Researcher: The target is the glycine cleavage system H protein from Saccharomycetales: MFSSIAKSSTILSRSSFRLFLRAQSTNALTKTQLPFAYSPTGPASIKYTTQHEWLATHSDKTTFLGITKYAADALGDATYIELPEIDTEVEAGDSISSVESVKSASEIYFPIKGTVVEVNENLIENPQLINIDPMGSGWIAKIKIDDEKDLVSKDLLELEQYENYLKNHTEE

The starting design is a 66-residue minibinder: QKEELSEKEYKKYFNRREKFADRYGPEKALKLAERLLKEGVVPYLAKVYKDFIKKVKKKLKKEKKQ

A model of the two together, with the target as the first chain:
């Protein structure tokens, strides 16, 4: 057995760390959140829409759907969500859910074809999970997509592209 | 500035409330709808909530008599 005694330089600049953290996105899906951890290797695809939905698609074509942190903040405290029925067939661009706060009601869209296979029942009693953990326990529906090739679209953004979209469509 | 729902939109929102009641039970649907109306809803949904509450109350009152 080989024991490697390796010493690495771990000096982190506090000035650089402060600037980096200020720019860090909260719209990212992390490895400990259910929509990532659903499969052993995580999702094969993570996409975003300009309507502020996120899609995490696994190799079995199961796609978790939710809204971004940005969208959840803009909505305000969620008070009610309509969840889709299991086995509903979804066409590209369909509204599959709606969420209400005291200030607004918003439709939640799905950008590609699929079938609803599961919904997050926890949101019925605890809609605030949408605000607290929009990328994790605030997931809305699992949709089995018809064709992974539909994920290759100019209208579906990677995280970096989505963050750039937000910069170009929000005040600084 | 939405002031009122079209007939199609009204039916859509009302049916969503009925589907909730079918799925989770009329008593739970009533309790939730009454709470939300009291706390506040967007103005154009207020009639949907009021009409739904009235309908469910009538249904539950009937069931108690039987």
């Amino acid at each position: 057995m080989f024991s490697s005694i390796a010493k690495s330089s771990t000096i982190l600049s506090r000035s650089s760390f402060r600037l980096f953290l200020r720019a860090q996105s909260t719209n990212a899906l992390t490895k400990t959140q259910l929509p990532f951890a659903y499969s052993p290797t995580g999702p094969a695809s993570i996409k975003y829409t300009t309507q502020h939905e996120w899609l995490a698609t696994h190799s079995d074509k199961t796609t978790f759907l939710g809204i971004t942190k940005y969208a959840a903040d803009a909505l305000g405290d969620a008070t009610y969500i309509e969840l889709p029925e299991i086995d509903t067939e979804v066409e590209a661009g369909d509204s599959i859910s709606s969420v209400e706060s005291v200030k607004s009601a918003s439709e939640i869209y799905f950008p590609i074809k699929g079938t609803v296979v599961e919904v997050n029942e926890n949101l019925i009693e605890n809609p605030q999970l949408i605000n607290i953990d929009p990328m994790g326990s605030g997931w809305i529906a699992k949709i089995k997509i018809d064709d992974e090739k539909d994920l290759v679209s100019k209208d579906l953004l990677e995280l970096e592209q989505y963050e750039n979209y937000l910069k170009n469509h929000t005040e600084e | 500035q939405k002031e009122e729902l079209s007939e199609k939109e009204y039916k859509k929102y009302f049916n969503r409330r009925e589907k909730f009641a079918d799925r989770y039970g009329p008593e739970k649907a009533l309790k939730l709808a009454e709470r939300l109306l009291k706390e506040g809803v967007v103005p154009y949904l207020a009639k949907v909530y009021k009409d739904f509450i009235k309908k469910v109350k009538k249904k539950l009152k009937k069931e108690k008599k039987q």

What does the site look like?

Modeller: Every structure and binding effect here is computed, and none is measured. The site is acidic. The target's strands present Thr79, Tyr80, Glu82, Glu100 and Glu107, a helix adds Glu121 and Ile124, and a loop runs from Ser101 to Ser104. The binder approaches with three helices and the loop between the second and third.

Researcher: What does L36F+G40A do?

Modeller: Predicted binding is greatly reduced. The binder's Leu36, in helix 2, rests against target Thr79 and Tyr80, while its loop residue Gly40 just brushes target Val102. The candidate has no reliable placement on the target. Extra bulk could crowd either spot, but the two edits cannot be separated, and neither is kept.

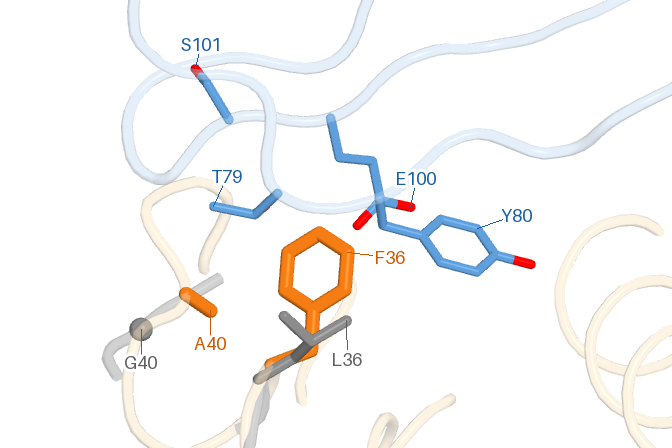
L36F+G40A laid onto the earlier pose near target Thr79, Tyr80, Glu100 and Ser101, with old side chains gray, new ones orange and target residues blue. Here and below, any dashes link polar atoms that lie close in one sampled model; the description keeps to bonds found in a majority of the models.

Researcher: How does K19R fare?

Modeller: Predicted affinity is higher. Lys19, in binder helix 1, only grazes target Glu85, whereas Arg19 forms a salt bridge with target Glu82. The charge is the same, so the gain probably comes from arginine's longer reach and broad guanidinium group. This candidate becomes the working design.

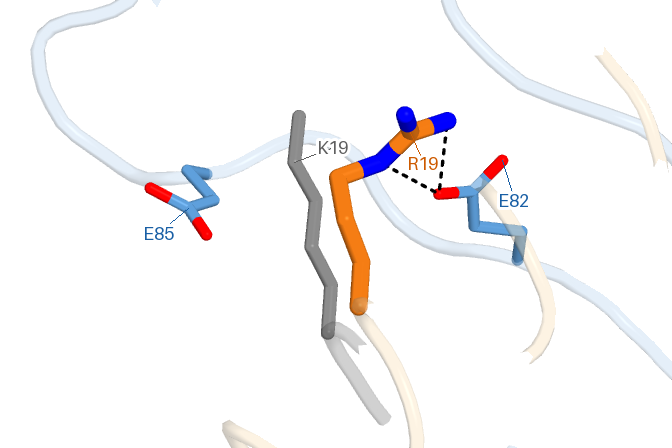
K19R with target Glu82 and Glu85.

Researcher: What about F20H+V42A?

Modeller: The pair improves predicted binding. In helix 1, Phe20 lies against target Tyr80 and Ile124; His20 gives up Ile124 but stays against Tyr80 and hydrogen-bonds to it. In the binder's loop, Val42 touches target Lys103 and Ser104. Ala42 keeps Ser104 and makes a backbone-to-backbone hydrogen bond with target Val102, perhaps because a smaller side chain lets the loops draw together.

Binder Tyr13 also gains contact with target Ala105, while binder Tyr24 loses its hydrogen bond to target Glu121 and binder Lys28 its salt bridge to target Glu125. Neither edit can take the credit alone, and both carry forward.

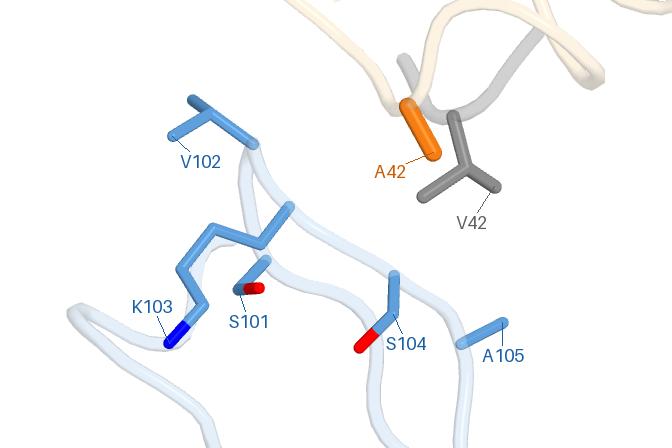
V42A beside target residues Ser101 through Ala105.

Researcher: And R17Y?

Modeller: Predicted affinity rises. Arg17, in helix 1, lies against target Tyr80 and forms a salt bridge with target Glu100. Tyr17 contacts both and hydrogen-bonds to Glu100, so a ring with a polar tip seems to fit better than a flexible charged chain. Along the same helix, Arg16 settles against target Ser98, while Arg23 regains a salt bridge and Tyr24 a hydrogen bond with target Glu121. The edit joins the working design.

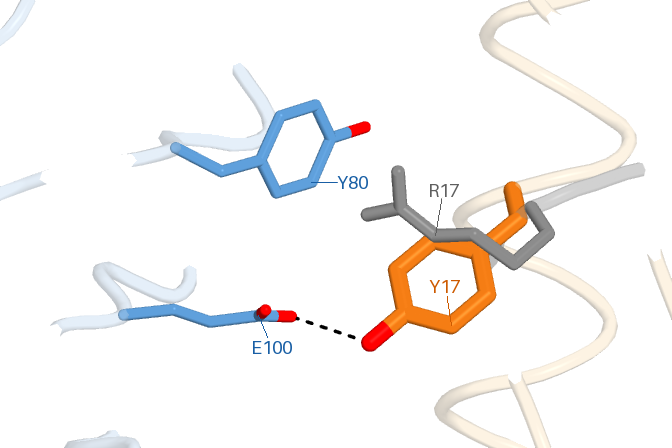
R17Y with target Tyr80 and Glu100.

Researcher: What happens with Y24F+L32F?

Modeller: Predicted binding is reduced. Phe24 still touches target Ile124 but lacks the hydroxyl that bonds to target Glu121. In helix 2, Phe32 contacts target Tyr80, as Leu32 does. The missing hydrogen bond is a plausible cause, though the larger ring at 32 may contribute. Both edits are dropped.

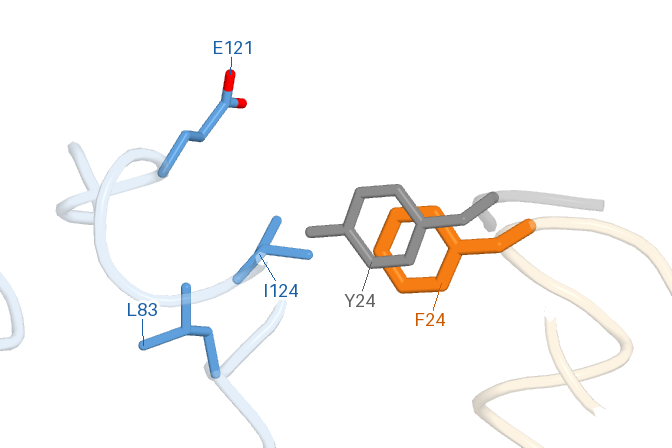
Y24F with target Leu83, Glu121 and Ile124.

Researcher: How about K12N+R16L?

Modeller: Predicted affinity falls steeply. In the working design's helix 1, Lys12 forms a salt bridge with target Glu107, and Arg16 bridges to Glu82 and Glu107 while hydrogen-bonding to Ser98. With both replaced, the complex has no dependable arrangement. Removing positive charge opposite these glutamates is the likely problem, though each edit's share is unknown. Lys12 and Arg16 stay.

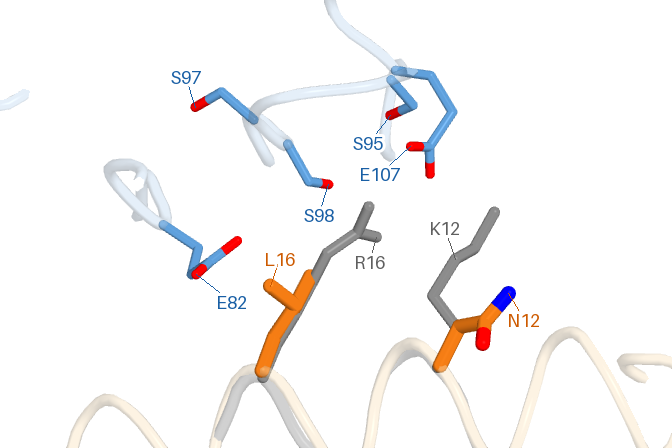
K12N+R16L laid onto the earlier pose, with target Glu82, Ser95, Ser97, Ser98 and Glu107.

Researcher: What does K65N give?

Modeller: Predicted binding is essentially unchanged. Position 65 sits at the far end of binder helix 3, where neither lysine nor asparagine makes lasting contact with the target. The working design stays as it is.

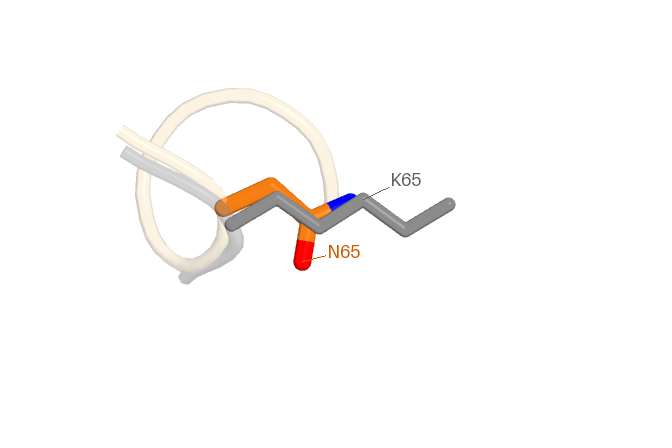
K65N, with no target residue close enough to be drawn.

Researcher: And K12R?

Modeller: Predicted affinity stays about level. Arg12 makes the same salt bridge with target Glu107 as Lys12, suggesting that either positive side chain serves. Binder Arg16 loses its hydrogen bond to target Ser98, and binder Tyr44 its contact with target Ser104, at no evident cost. The edit is not adopted.

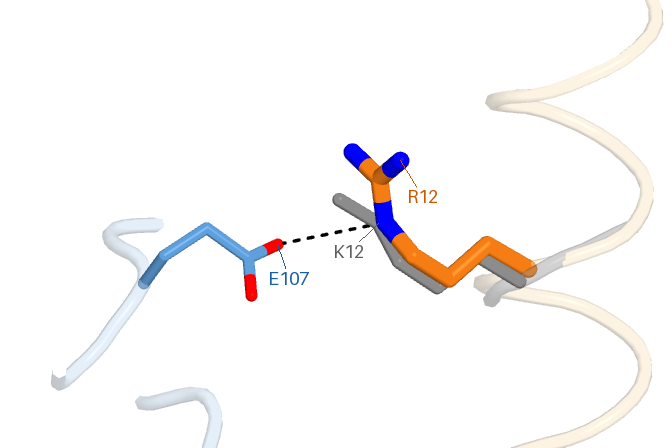
K12R with target Glu107.

Researcher: What comes of E39I?

Modeller: There is no real change in predicted binding. Glu39, in helix 2, has no persistent partner on the target, and Ile39 only skims target Val102, probably too lightly to matter. Binder Tyr44 again slips off target Ser104. Glu39 is retained.

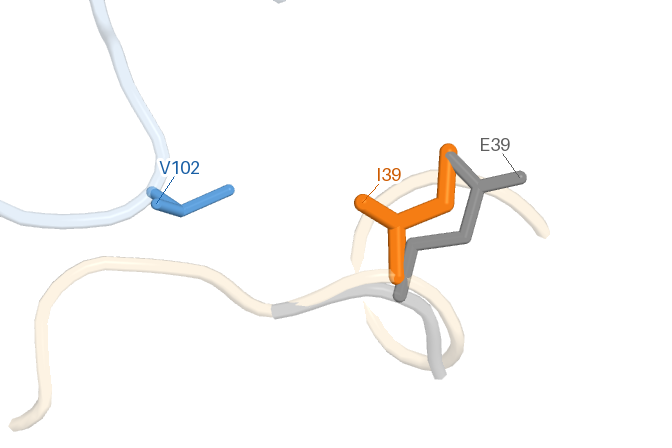
E39I with target Val102.

Researcher: What is the effect of L32K?

Modeller: Predicted binding is about the same. Leu32 leans on target Tyr80, whereas Lys32 hydrogen-bonds to the backbone of target Ile124. The hydrogen bond from binder His20 to Tyr80 disappears, as does the contact between Tyr44 and target Ser104. The new bond may offset these losses, and the working design keeps leucine.

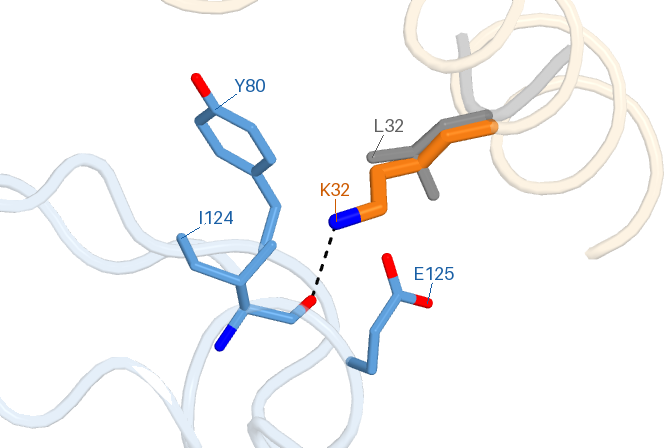
L32K with target Tyr80, Ile124 and Glu125.

Researcher: What about Y17D?

Modeller: Predicted affinity is much lower. Tyr17 spans target Tyr80 and Glu100, and with aspartate there the binder finds no convincing position. Aspartate is probably too short to cover Tyr80, and it brings a negative charge toward Glu100 in place of a hydrogen-bond donor. The edit is discarded.

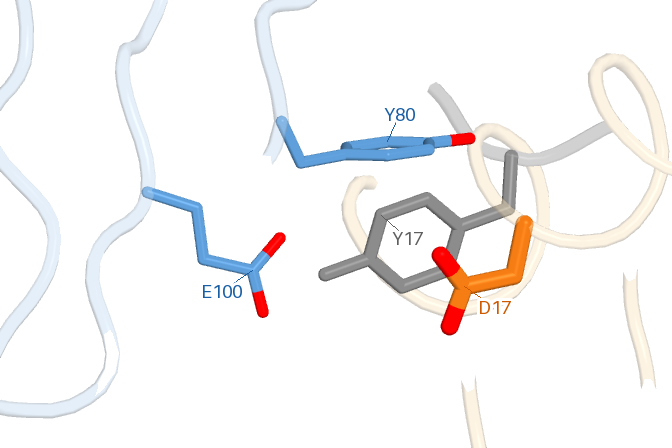
Y17D with target Tyr80 and Glu100.

Researcher: And L36D?

Modeller: It sharply reduces predicted binding. Leucine's nonpolar contact with target Thr79 and Tyr80 gives way to a complex too uncertain to read. Burying a carboxylate there would be costly, especially near an acidic surface. Together with the earlier candidate containing Phe36, this suggests a place for a medium-sized hydrophobic side chain. Leu36 stays.

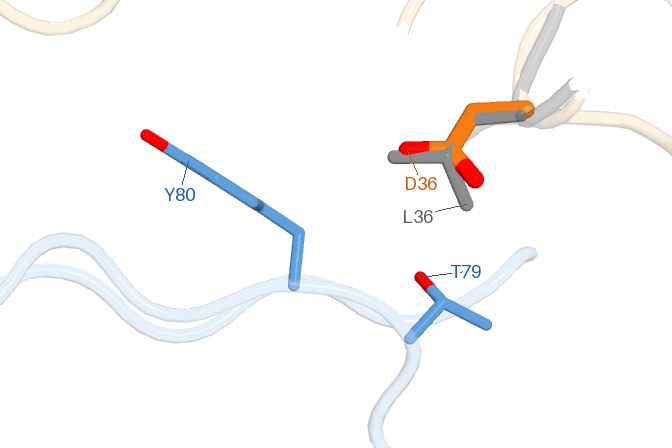
L36D laid onto the earlier pose, with target Thr79 and Tyr80.

Researcher: How does Y44F do?

Modeller: Predicted affinity holds roughly steady. Tyr44, in helix 3, touches target Ser104 and hydrogen-bonds to the backbone of target Ala105. Phe44 keeps the Ser104 contact without the bond, so this hydroxyl appears dispensable. With no gain, the edit is left out.

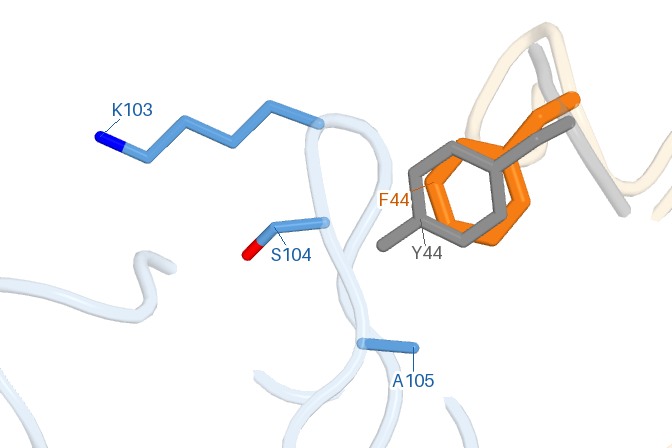
Y44F with target Lys103, Ser104 and Ala105.

Researcher: What does A21G+A33F do?

Modeller: The pair leaves predicted binding effectively unchanged. Neither Ala21 in helix 1 nor Ala33 in helix 2 normally engages the target. Gly21 stays clear too, while Phe33 reaches target Tyr80. That contact may add little, or glycine's tendency to weaken helices may cancel a benefit; the contacts cannot settle it. Neither edit is kept.

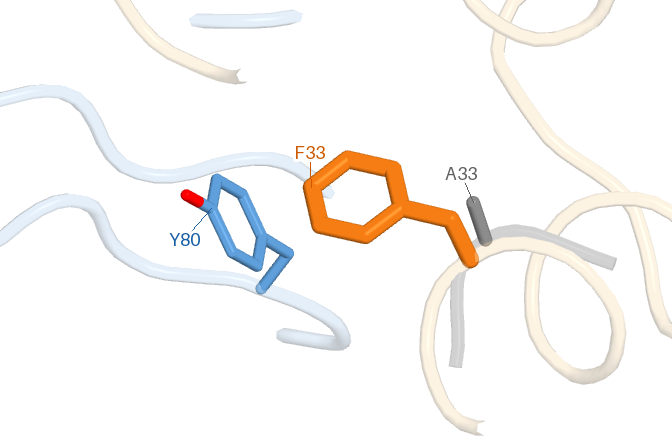
A33F with target Tyr80.

Researcher: What happens with Y17F?

Modeller: Predicted binding drops dramatically. Phenylalanine keeps the ring and removes only the hydroxyl that bonds to target Glu100, yet no trustworthy binding arrangement remains. The inference is that a ring alone is insufficient and Glu100 needs a polar partner here, which both tyrosine and the original arginine supply. Tyr17 stays.

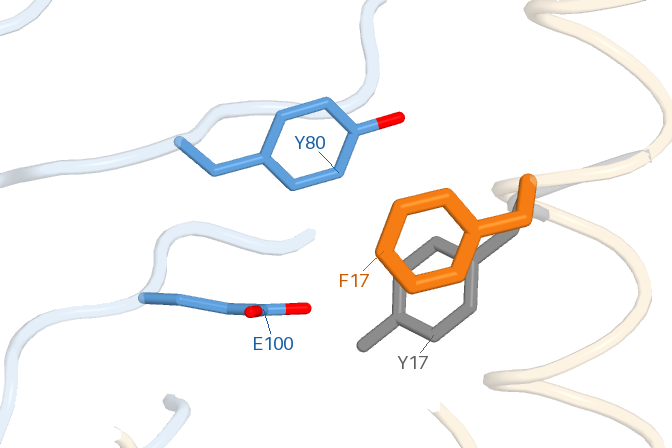
Y17F laid onto the earlier pose, with target Tyr80 and Glu100.

Researcher: How about L32N?

Modeller: Predicted affinity is far lower. Asn32 hardly reaches target Tyr80, which Leu32 sits against. Binder His20 loses its hydrogen bond to Tyr80 and Tyr44 its contact with target Ser104, although binder Lys28 recovers its salt bridge with target Glu125.

Those same losses are tolerated with Lys32, so they cannot explain the drop alone. Asparagine may simply offer neither leucine's nonpolar surface nor lysine's reach to the target backbone. The edit is rejected.

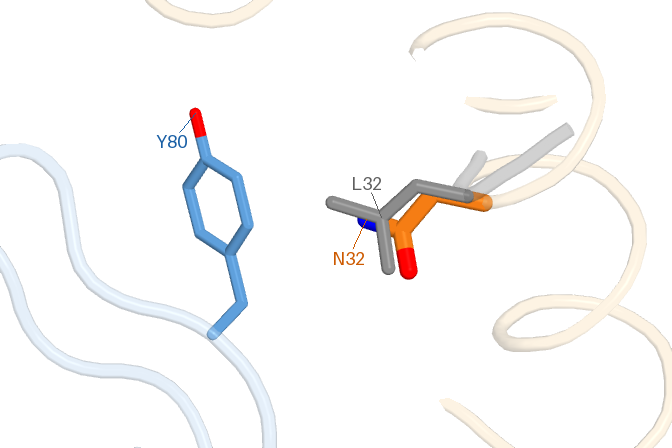
L32N with target Tyr80.

Researcher: And Y17M?

Modeller: The result is a large reduction in predicted binding. Met17 makes only glancing contact with target Tyr80 and has no donor for target Glu100. Binder Arg16 shifts toward those two residues, lying against Tyr80 and forming a salt bridge with Glu100, and binder Tyr49 also comes against Glu100. In moving, Arg16 abandons its salt bridges with target Glu82 and Glu107 and its packing against Ser98. It seems to fill one gap by opening another, so the working design keeps Tyr17.

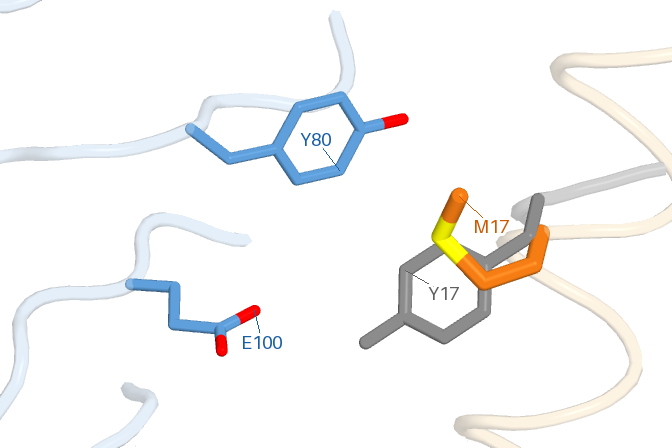
Y17M with target Tyr80 and Glu100.

Researcher: What does A42L give?

Modeller: Predicted binding is strongly reduced. Ala42 sits against target Ser104 with its backbone bonded to that of target Val102, and with leucine the binder's placement becomes uncertain. Since valine is accommodated earlier, the likely trouble is leucine's greater length, which could force the loops apart. Ala42 stays.

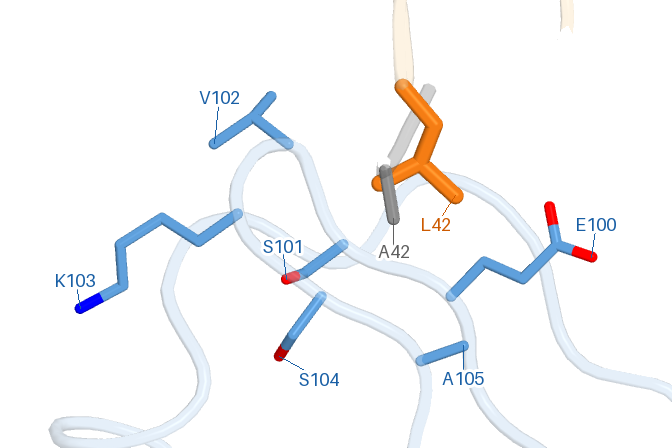
A42L beside target residues Glu100 through Ala105.

Researcher: Which design is best overall?

Modeller: The working design carrying R17Y+K19R+F20H+V42A. Its interface is modelled with confidence, and its predicted binding is greatly improved over the start.

Its sequence is: QKEELSEKEYKKYFNRYERHADRYGPEKALKLAERLLKEGVAPYLAKVYKDFIKKVKKKLKKEKKQ

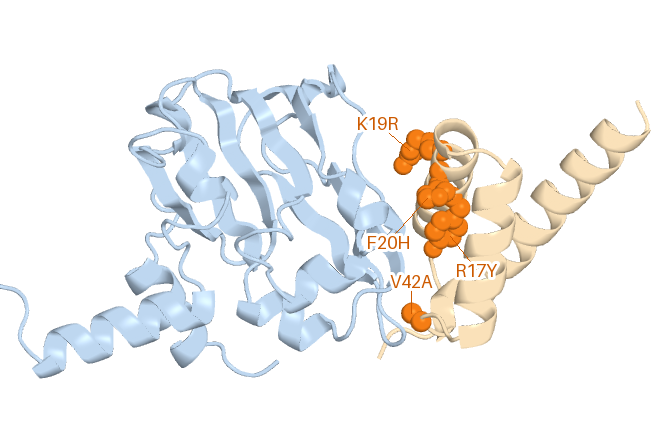
The whole final complex, with the target pale blue, the binder pale orange and side chains that differ from the start as orange spheres.

Researcher: So what does this target want from a binder?

Modeller: The predictions favor a binder that surrounds target Tyr80 and gives the nearby glutamates polar partners. Binder position 17 is the clearest case: it needs to lie against Tyr80 and donate a hydrogen bond to Glu100, and tyrosine does this best of those tried. Leu36 and Leu32 provide nonpolar contact with Tyr80, though lysine is tolerated at 32. Leu45 and Tyr49 also meet Glu100, but are not varied.

Along helix 1, the predictions favor lysine or arginine at 12 and arginine at 16 and 19, facing target Glu107 and Glu82, with Arg23 and Tyr24 facing Glu121. His20 and a small residue at 42 are favored as a pair, the first bonding to Tyr80 and the second sitting close to the target's loop. The evidence for Arg16 and Tyr24 comes from paired edits, and Arg23 is untested.

What to avoid, on these predictions, is aspartate at 17 or 36, a purely nonpolar residue at 17, asparagine at 32, a side chain as long as leucine at 42, and removal of the positive charges at 12 and 16 together. Positions 39 and 65 and the hydroxyl of Tyr44 appear to leave more freedom.